# Changes to a minibinder against the copper chaperone PCu(A)C

The target is the copper chaperone PCu(A)C from Sphingomonadaceae.

Target sequence: MGVAAMALASCSPPKELSVDGAWVRLGAVTGRPAAAYFTVHGGPTPATLISATTDVAIRSEMHETMDKGGMSTMTPLAKVEIPANTDVAFAPGGRHVMLFDMNSGIKPADRVTLTFAFADGTRIINNATVVAAGTPVGK

Starting binder sequence: DIERRFFEGYKKLSEENKVKLYREFKKLEGPELSDEEILYIFELFERYAESKDEGEQRRLVEEFKKIYRPLEKLEKGKIMKKILEKYL

Structure prediction before any mutation:
Amino acid sequence: MGVAAMALASCSPPKELSVDGAWVRLGAVTGRPAAAYFTVHGGPTPATLISATTDVAIRSEMHETMDKGGMSTMTPLAKVEIPANTDVAFAPGGRHVMLFDMNSGIKPADRVTLTFAFADGTRIINNATVVAAGTPVGK
Amino acid sequence: DIERRFFEGYKKLSEENKVKLYREFKKLEGPELSDEEILYIFELFERYAESKDEGEQRRLVEEFKKIYRPLEKLEKGKIMKKILEKYL
Repeated sequence: MGVAAMALASCSPPKELSVDGAWVRLGAVTGRPAAAYFTVHGGPTPATLISATTDVAIRSEMHETMDKGGMSTMTPLAKVEIPANTDVAFAPGGRHVMLFDMNSGIKPADRVTLTFAFADGTRIINNATVVAAGTPVGK
Repeated sequence: DIERRFFEGYKKLSEENKVKLYREFKKLEGPELSDEEILYIFELFERYAESKDEGEQRRLVEEFKKIYRPLEKLEKGKIMKKILEKYL
């Protein structure tokens, strides 16, 4: 029984800072911004996400949606804090990354590379699946 | 230009009428105009209203045009224009 009690505390694998579930929803027409979504999994120490970028868009901005006074508002985020051992989601209706001036050759089902830069110099690279405008959230 | 006039109109709008305008835009949500794009349009309106820098204000209007101009030939764009003209 003493071993079982210690196993509850000690059997969890180390959690490393990571990003997964990345996808990009295109704008309905050329020239409209796309939106990127993903989940950041906090590691054993706090981290600060500074940017999410891609070589197929000229500019990106992180944003957060807030409800206030009967309307939703969106504000830019210069950085996003990732607490230790905490998932931080970029999901429709919450946080997202606007991708501006996407390469016009990017089509649904393409894969694009997202680069996630953190304050300590860490970079994480993930492929994101591109989906058409209006594609429902989900798998 | 016509788009700048919308921004000046928004700046003068009461908080109550800003909410009404937002609700009208939300009715247009769909494949041709996402929720993120609607929210971004209102961010542009708010930033313009708060800005004292004419150069920044111009850039905000140009960002709006990038969303608005491609919509003009679509049914939703025509409806959006009528909504903007009603409130702004």

All structures and outcomes here are computed predictions, and none has been measured.

## 1. P70L

With P70L, the design scores above the starting binder and becomes the baseline. In binder helix 4, Pro70 rests against target Val29, whereas leucine reaches Gly31 and Arg32 of the same loop, and binder Leu74 takes up the Val29 contact. The longer nonpolar side chain probably covers this loop better. The gain comes even though binder Tyr22 loses its hydrogen bonding to target Ser72.

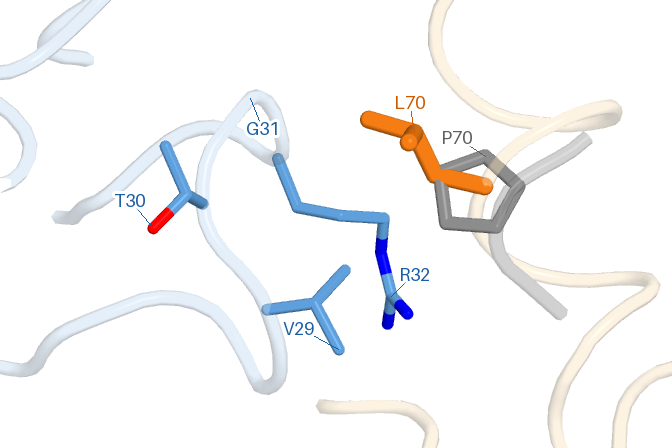
P70L beside target Val29, Thr30, Gly31 and Arg32, with the old side chain in gray, the new one in orange and target residues in blue. Throughout, dashed lines are the polar contacts of just the one model drawn; the text follows the consensus of the predictions, so the two can differ.

## 2. Y40V + L74W

Y40V + L74W greatly reduces predicted binding. In the baseline, Tyr40 of binder helix 3 lies against target His63, Met74, Met98 and Phe100, while binder Leu74 meets target Val29 from a loop. Valine may underfill the first site, or tryptophan may crowd the second, but the model finds no reliable binding arrangement from which to judge.

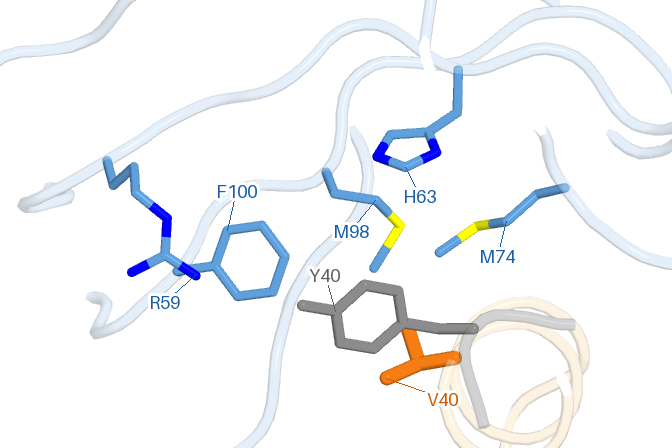
Y40V with target Arg59, His63, Met74, Met98 and Phe100.

## 3. E37T

E37T scores far below the baseline. Glu37, in binder helix 3, forms a salt bridge with target Arg32 and lies against both that residue and Pro33. With threonine, the binder cannot be placed with confidence. This single change suggests that the charge of glutamate, its reach or both are important here.

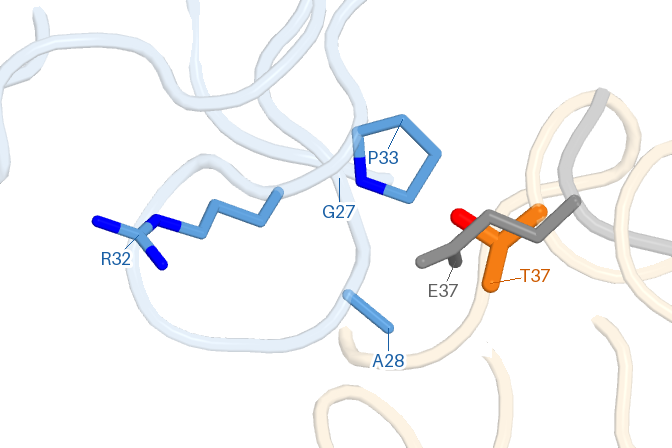
E37T with target Gly27, Ala28, Arg32 and Pro33.

## 4. F42Q + E43M

With F42Q + E43M, the modelled interaction gets stronger, and both changes to binder helix 3 are kept. Phe42 leans on target Met71, while glutamine only grazes Met71, Ser72 and Thr73. Met43 gives up the hydrogen bonds of Glu43 to target His63 and Thr73, and nestles against His63, Met74 and Pro76. An uncharged side chain plausibly suits this largely nonpolar patch near target Glu61. Binder Tyr22 also regains its hydrogen bonding to target Ser72. Neither change can be credited separately.

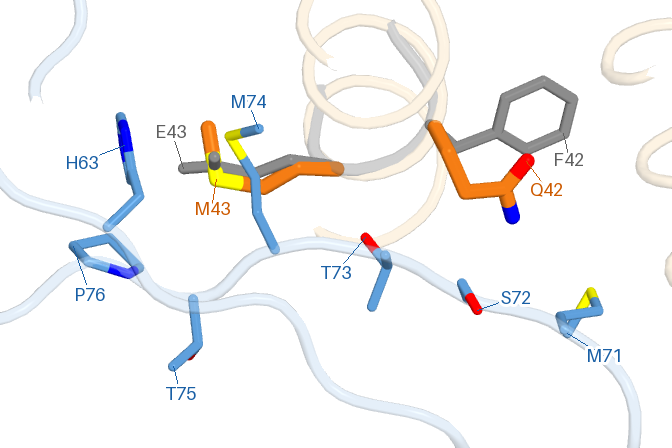
E43M and F42Q with target His63 and the stretch from Met71 to Pro76.

## 5. E32I + Y40F

The E32I + Y40F design is inferior by the score. Binder loop residue 32 keeps its hydrogen bond to target Arg32, which uses the binder backbone. Phe40 retains target Met74, Met98 and Phe100 but loses His63, and binder Glu36 and Leu39 slip from target His96 and Thr65, respectively. The tyrosine hydroxyl may help seat the helix, although losing the charge at position 32 could also matter.

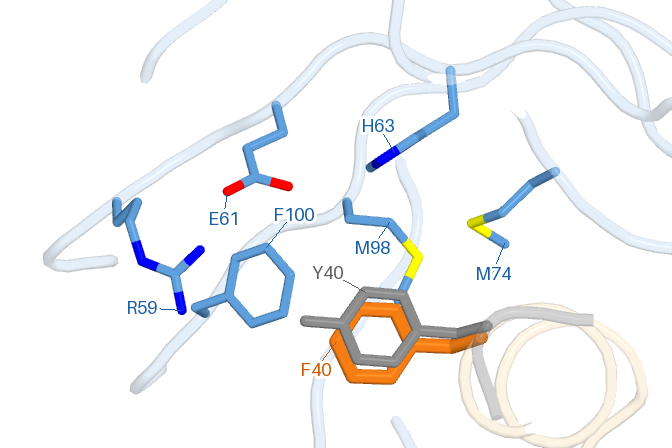
Y40F with target Arg59, Glu61, His63, Met74, Met98 and Phe100.

## 6. R47K + E63A + L70H

R47K + E63A + L70H is expected to be a weaker binder than the baseline. Lys47, like the arginine before it, only brushes target Pro76. Alanine removes the salt bridge from Glu63, in binder helix 4, to target Arg59. His70 keeps the contacts with target Gly31 and Arg32 and adds a hydrogen bond to the Thr30 backbone. That bond may be too little to offset the lost charge pair or the loss of leucine's nonpolar surface.

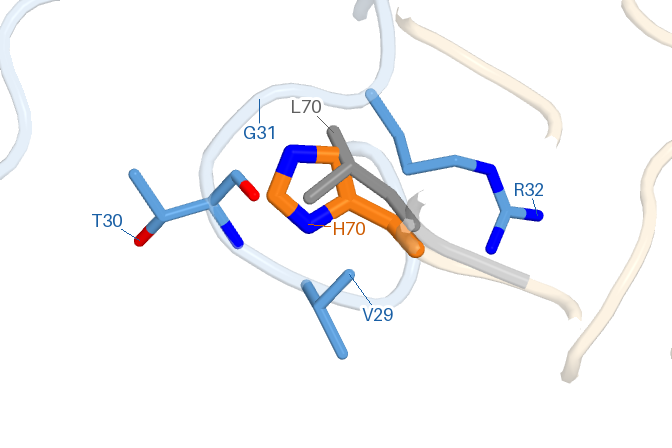
L70H with target Val29, Thr30, Gly31 and Arg32.

## 7. Y40R

Y40R makes the modelled interaction much weaker. Binder Arg40 still lies along target Met74, Met98 and Phe100 and gains a salt bridge to Glu61, but it leaves His63 and brings positive charge close to Arg59. Repulsion and the loss of an aromatic ring on a hydrophobic surface probably outweigh the new salt bridge.

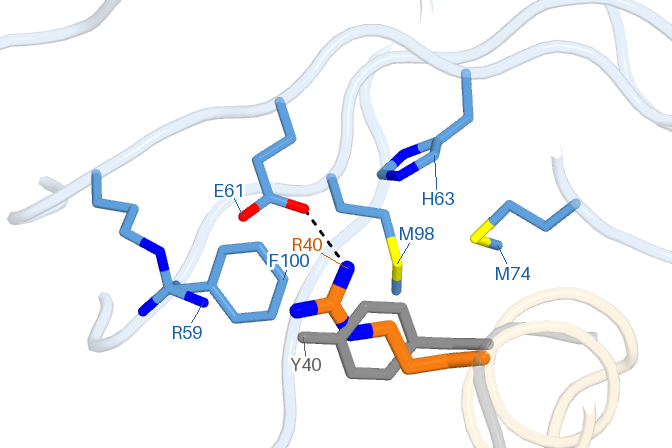
Y40R with target Arg59, Glu61, His63, Met74, Met98 and Phe100.

## 8. L33I + D35K

Predicted binding is improved by L33I + D35K, and this design becomes the baseline. Binder loop residue 33 skims target Arg32 as either leucine or isoleucine. In helix 3, Asp35 has no lasting partner, and lysine only just reaches target Ser72. These marginal contacts do not explain the gain.

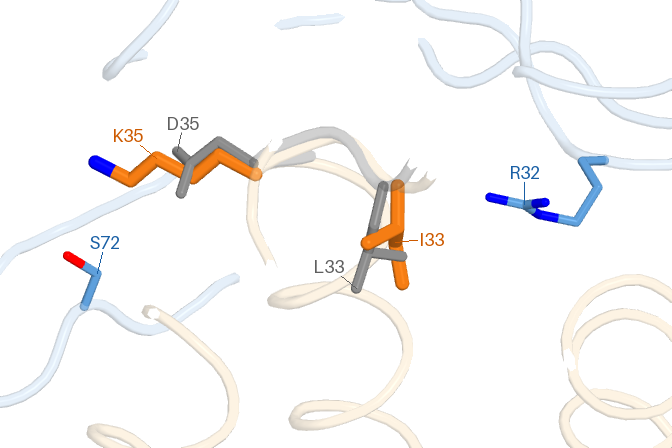
L33I and D35K with target Arg32 and Ser72.

## 9. E36D + L39I + Y40R

E36D + L39I + Y40R is far inferior by the score, and yields no dependable model of the complex. In the baseline, binder Glu36 forms a salt bridge with target Arg25, hydrogen-bonds to Tyr37 and contacts His96. Binder Leu39 sits against target Thr65, Ser72 and Met74. The shorter acid and the differently branched isoleucine may fit poorly, but Y40R is very costly alone in design 7 and could account for the result.

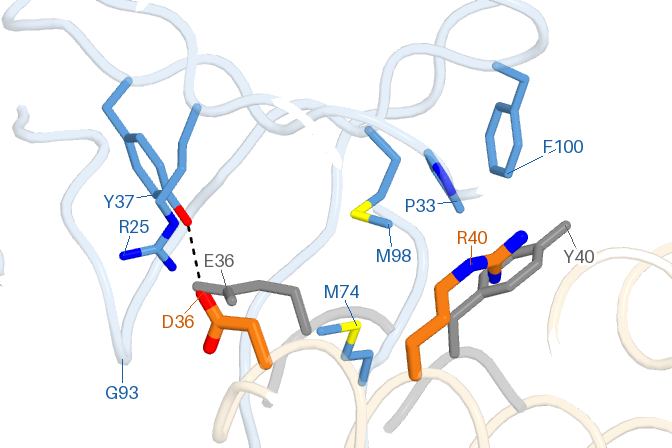
Y40R and E36D with target Arg25, Pro33, Tyr37, Met74, Gly93, Met98 and Phe100.

## 10. Y22A + E37S

The Y22A + E37S design is expected to be a much weaker binder. Tyr22, in binder helix 2, covers target Met71 and Ser72 and hydrogen-bonds to the side chain and backbone of Ser72. Alanine retains only Met71. Binder Ser37 loses the salt bridge to target Arg32 and scarcely reaches Pro33. Both losses may contribute, and the second echoes design 3.

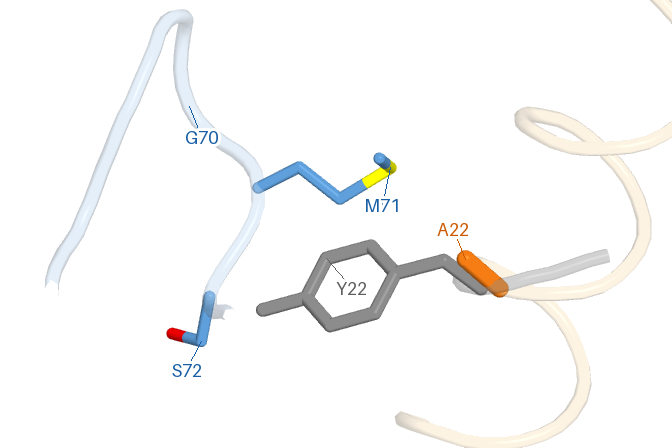
Y22A with target Gly70, Met71 and Ser72.

## 11. Y22A + E32Y + E36R

Y22A + E32Y + E36R scores far below the baseline. Binder Ala22 again loses target Ser72, and binder Tyr32 trades the backbone hydrogen bond to target Arg32 for contact with Val29. Binder Arg36 abandons target Arg25, Tyr37 and His96 for Ala35 and the Pro33 backbone, as might be expected when an acid facing an arginine becomes basic. A new salt bridge from binder Arg47 to target Glu61 does not rescue the design.

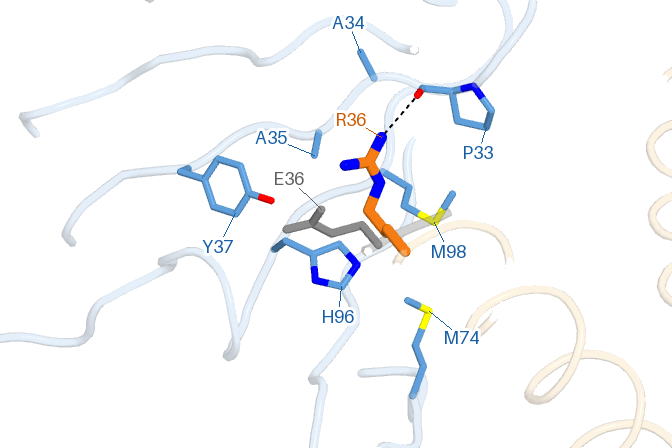
E36R with target Pro33, Ala34, Ala35, Tyr37, Met74, His96 and Met98.

## 12. Q42I + M43Y

Predicted binding is reduced with Q42I + M43Y. In the current baseline, binder Gln42 hydrogen-bonds to the backbone of target Ser72, which an isoleucine side chain cannot do. Binder Tyr43 keeps methionine's contacts with target His63 and Met74 and also reaches Pro76. The missing hydrogen bond may explain the decline, or the rigid ring may fit less well than flexible methionine.

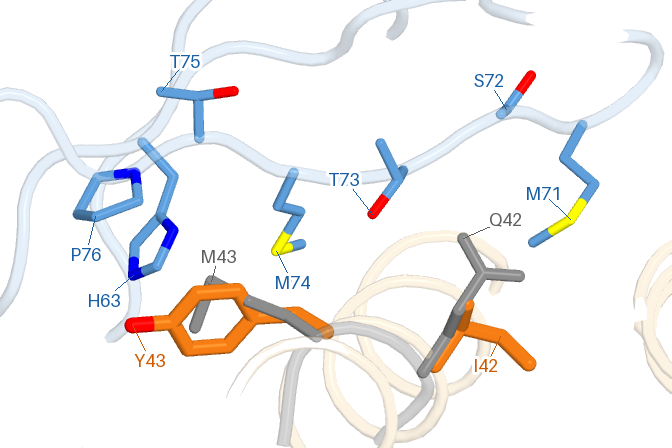
M43Y and Q42I with target His63 and the stretch from Met71 to Pro76.

## 13. E36L + E63D + I67D

Under E36L + E63D + I67D, the modelled interaction gets much weaker. Binder Leu36 contacts target Met74 and His96 but forfeits the polar bonds to Arg25 and Tyr37. In binder helix 4, Asp63 preserves the salt bridge to target Arg59 while approaching the like-charged Glu61. Binder Asp67 replaces isoleucine's contact with target Pro33 by a backbone hydrogen bond to Arg32. Any of these changes could contribute to the drop.

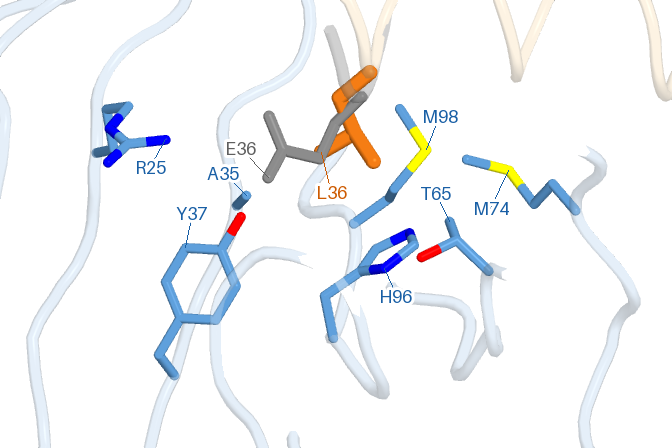
E36L with target Arg25, Ala35, Tyr37, Thr65, Met74, His96 and Met98.

## 14. V19R + F25A + K35L

V19R + F25A + K35L is superior by the score and is carried forward. In binder helix 2, Val19 rests on target Met71, whereas arginine only grazes Gly69 and Met71. Neither Ala25 nor Leu35 of the binder holds a target contact. Elsewhere, binder Pro31 and Lys73 gain contacts with target Gly134 and Val29, respectively, though binder Lys66 nears the like-charged target Arg59. A small shift in how the binder sits may be responsible, since the changed side chains offer no direct explanation.

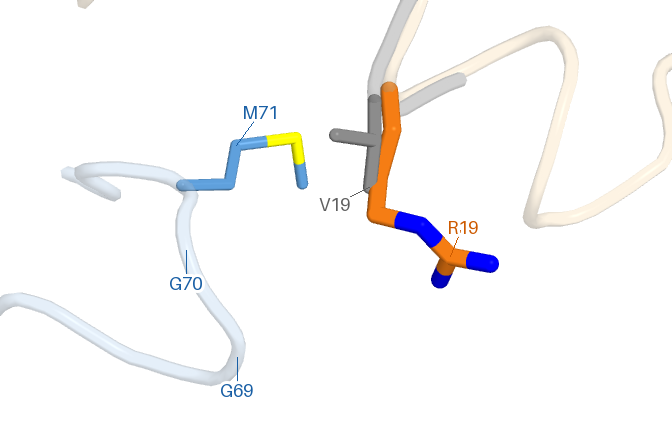
V19R with target Gly69, Gly70 and Met71.

## 15. E32I + L70Y

E32I + L70Y is expected to bind much more weakly than the baseline. Binder Ile32 again keeps the backbone hydrogen bond to target Arg32. Binder Tyr70 adds target Thr30 to leucine's contacts with Val29, Gly31 and Arg32, but the recently gained contacts of binder Pro31 and Lys73 disappear. The bulky ring may displace the binder. However, E32I also appears in the weaker design 5, so the cause is unresolved.

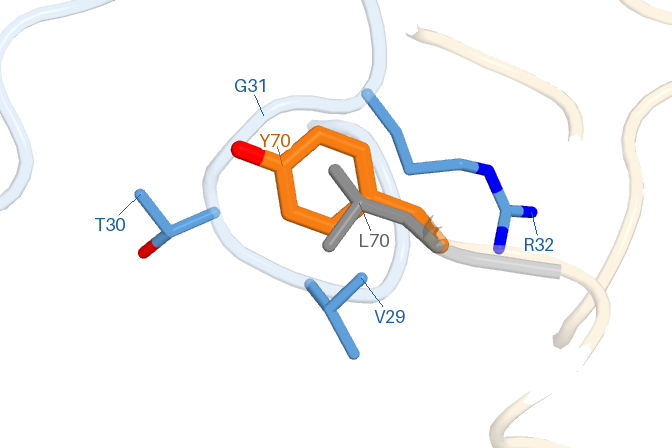
L70Y with target Val29, Thr30, Gly31 and Arg32.

## 16. Y22V + E37R + L70V

With Y22V + E37R + L70V, predicted binding falls steeply, and the binder's position becomes too uncertain to assign contacts. Valine lacks the hydroxyl that binder Tyr22 offers target Ser72, and it has less reach than binder Leu70. Binder Arg37 puts a positive charge where glutamate pairs with target Arg32. Given design 3, losing that glutamate may be enough to explain the fall.

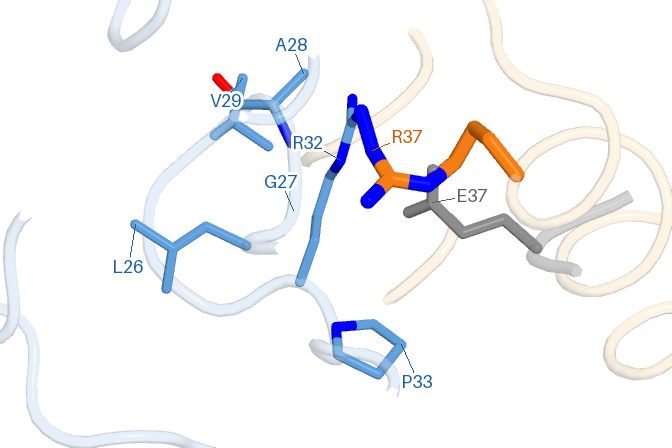
E37R with target Leu26, Gly27, Ala28, Val29, Arg32 and Pro33.

## 17. E32D + E36K

E32D + E36K scores far below the baseline. Binder Asp32 retains both the charge and the backbone hydrogen bond to target Arg32. Binder Lys36 lies against target Ala35, His96 and Met98 but loses the bonds to Arg25 and Tyr37, and neighboring binder Glu37 loses its close fit against target Arg32 and Pro33. The charge reversal is the likelier cause, although position 36 is never changed alone.

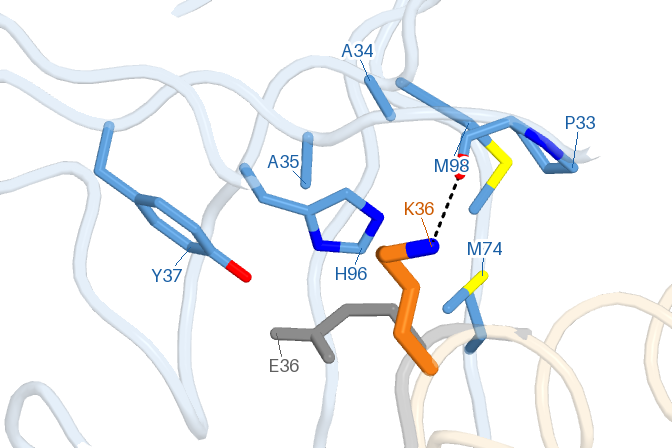
E36K with target Pro33, Ala34, Ala35, Tyr37, Met74, His96 and Met98.

## Overall result and what the predictions favor

Design 14 is the best overall. It scores far above the starting binder, and its interface is predicted with confidence. Relative to the start, it carries V19R + F25A + L33I + D35L + F42Q + E43M + P70L.

Final binder sequence: DIERRFFEGYKKLSEENKRKLYREAKKLEGPEISLEEILYIQMLFERYAESKDEGEQRRLVEEFKKIYRLLEKLEKGKIMKKILEKYL

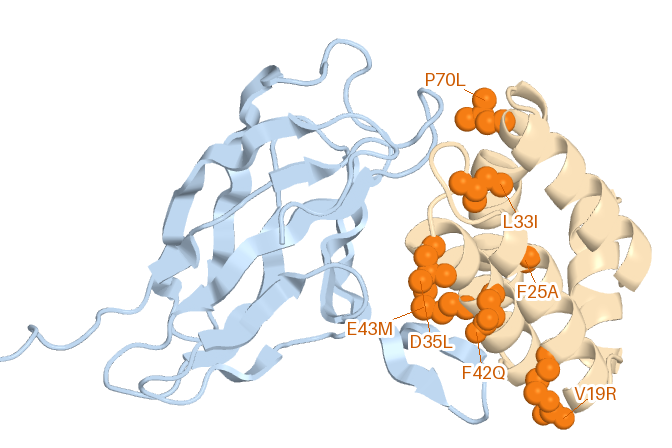
The final complex, with the target in pale blue, the binder in pale orange and the side chains that differ from the start as orange spheres.

The predictions favor a binder whose helix 3 combines acidic and hydrophobic side chains. Binder Glu36 and Glu37 pair with target Arg25 and Arg32, respectively, and Tyr40 covers the target patch of His63, Met74, Met98 and Phe100. Single changes support positions 37 and 40 most directly, and every design that replaces Glu36 also scores far lower. Binder Leu39 and Met43 extend the nonpolar contact around target Met74.

On one flank, the favored design offers hydrogen bonds from binder Tyr22 and Gln42 to target Ser72. On the other, binder Leu70 fits the target loop from Val29 to Arg32, with binder Ile67 against target Pro33 and binder Glu63 paired with target Arg59. Apart from Leu70, these preferences rest on combined changes. Binder positions 19, 25, 33 and 35 tolerate the substitutions tried.

The predictions argue against shorter, neutral or basic replacements at binder positions 36 and 37, against giving up the tyrosine at 40 and, less firmly, against small residues at 22 or rings at 70. A new salt bridge or hydrogen bond does not by itself improve the score when established contacts are lost in exchange.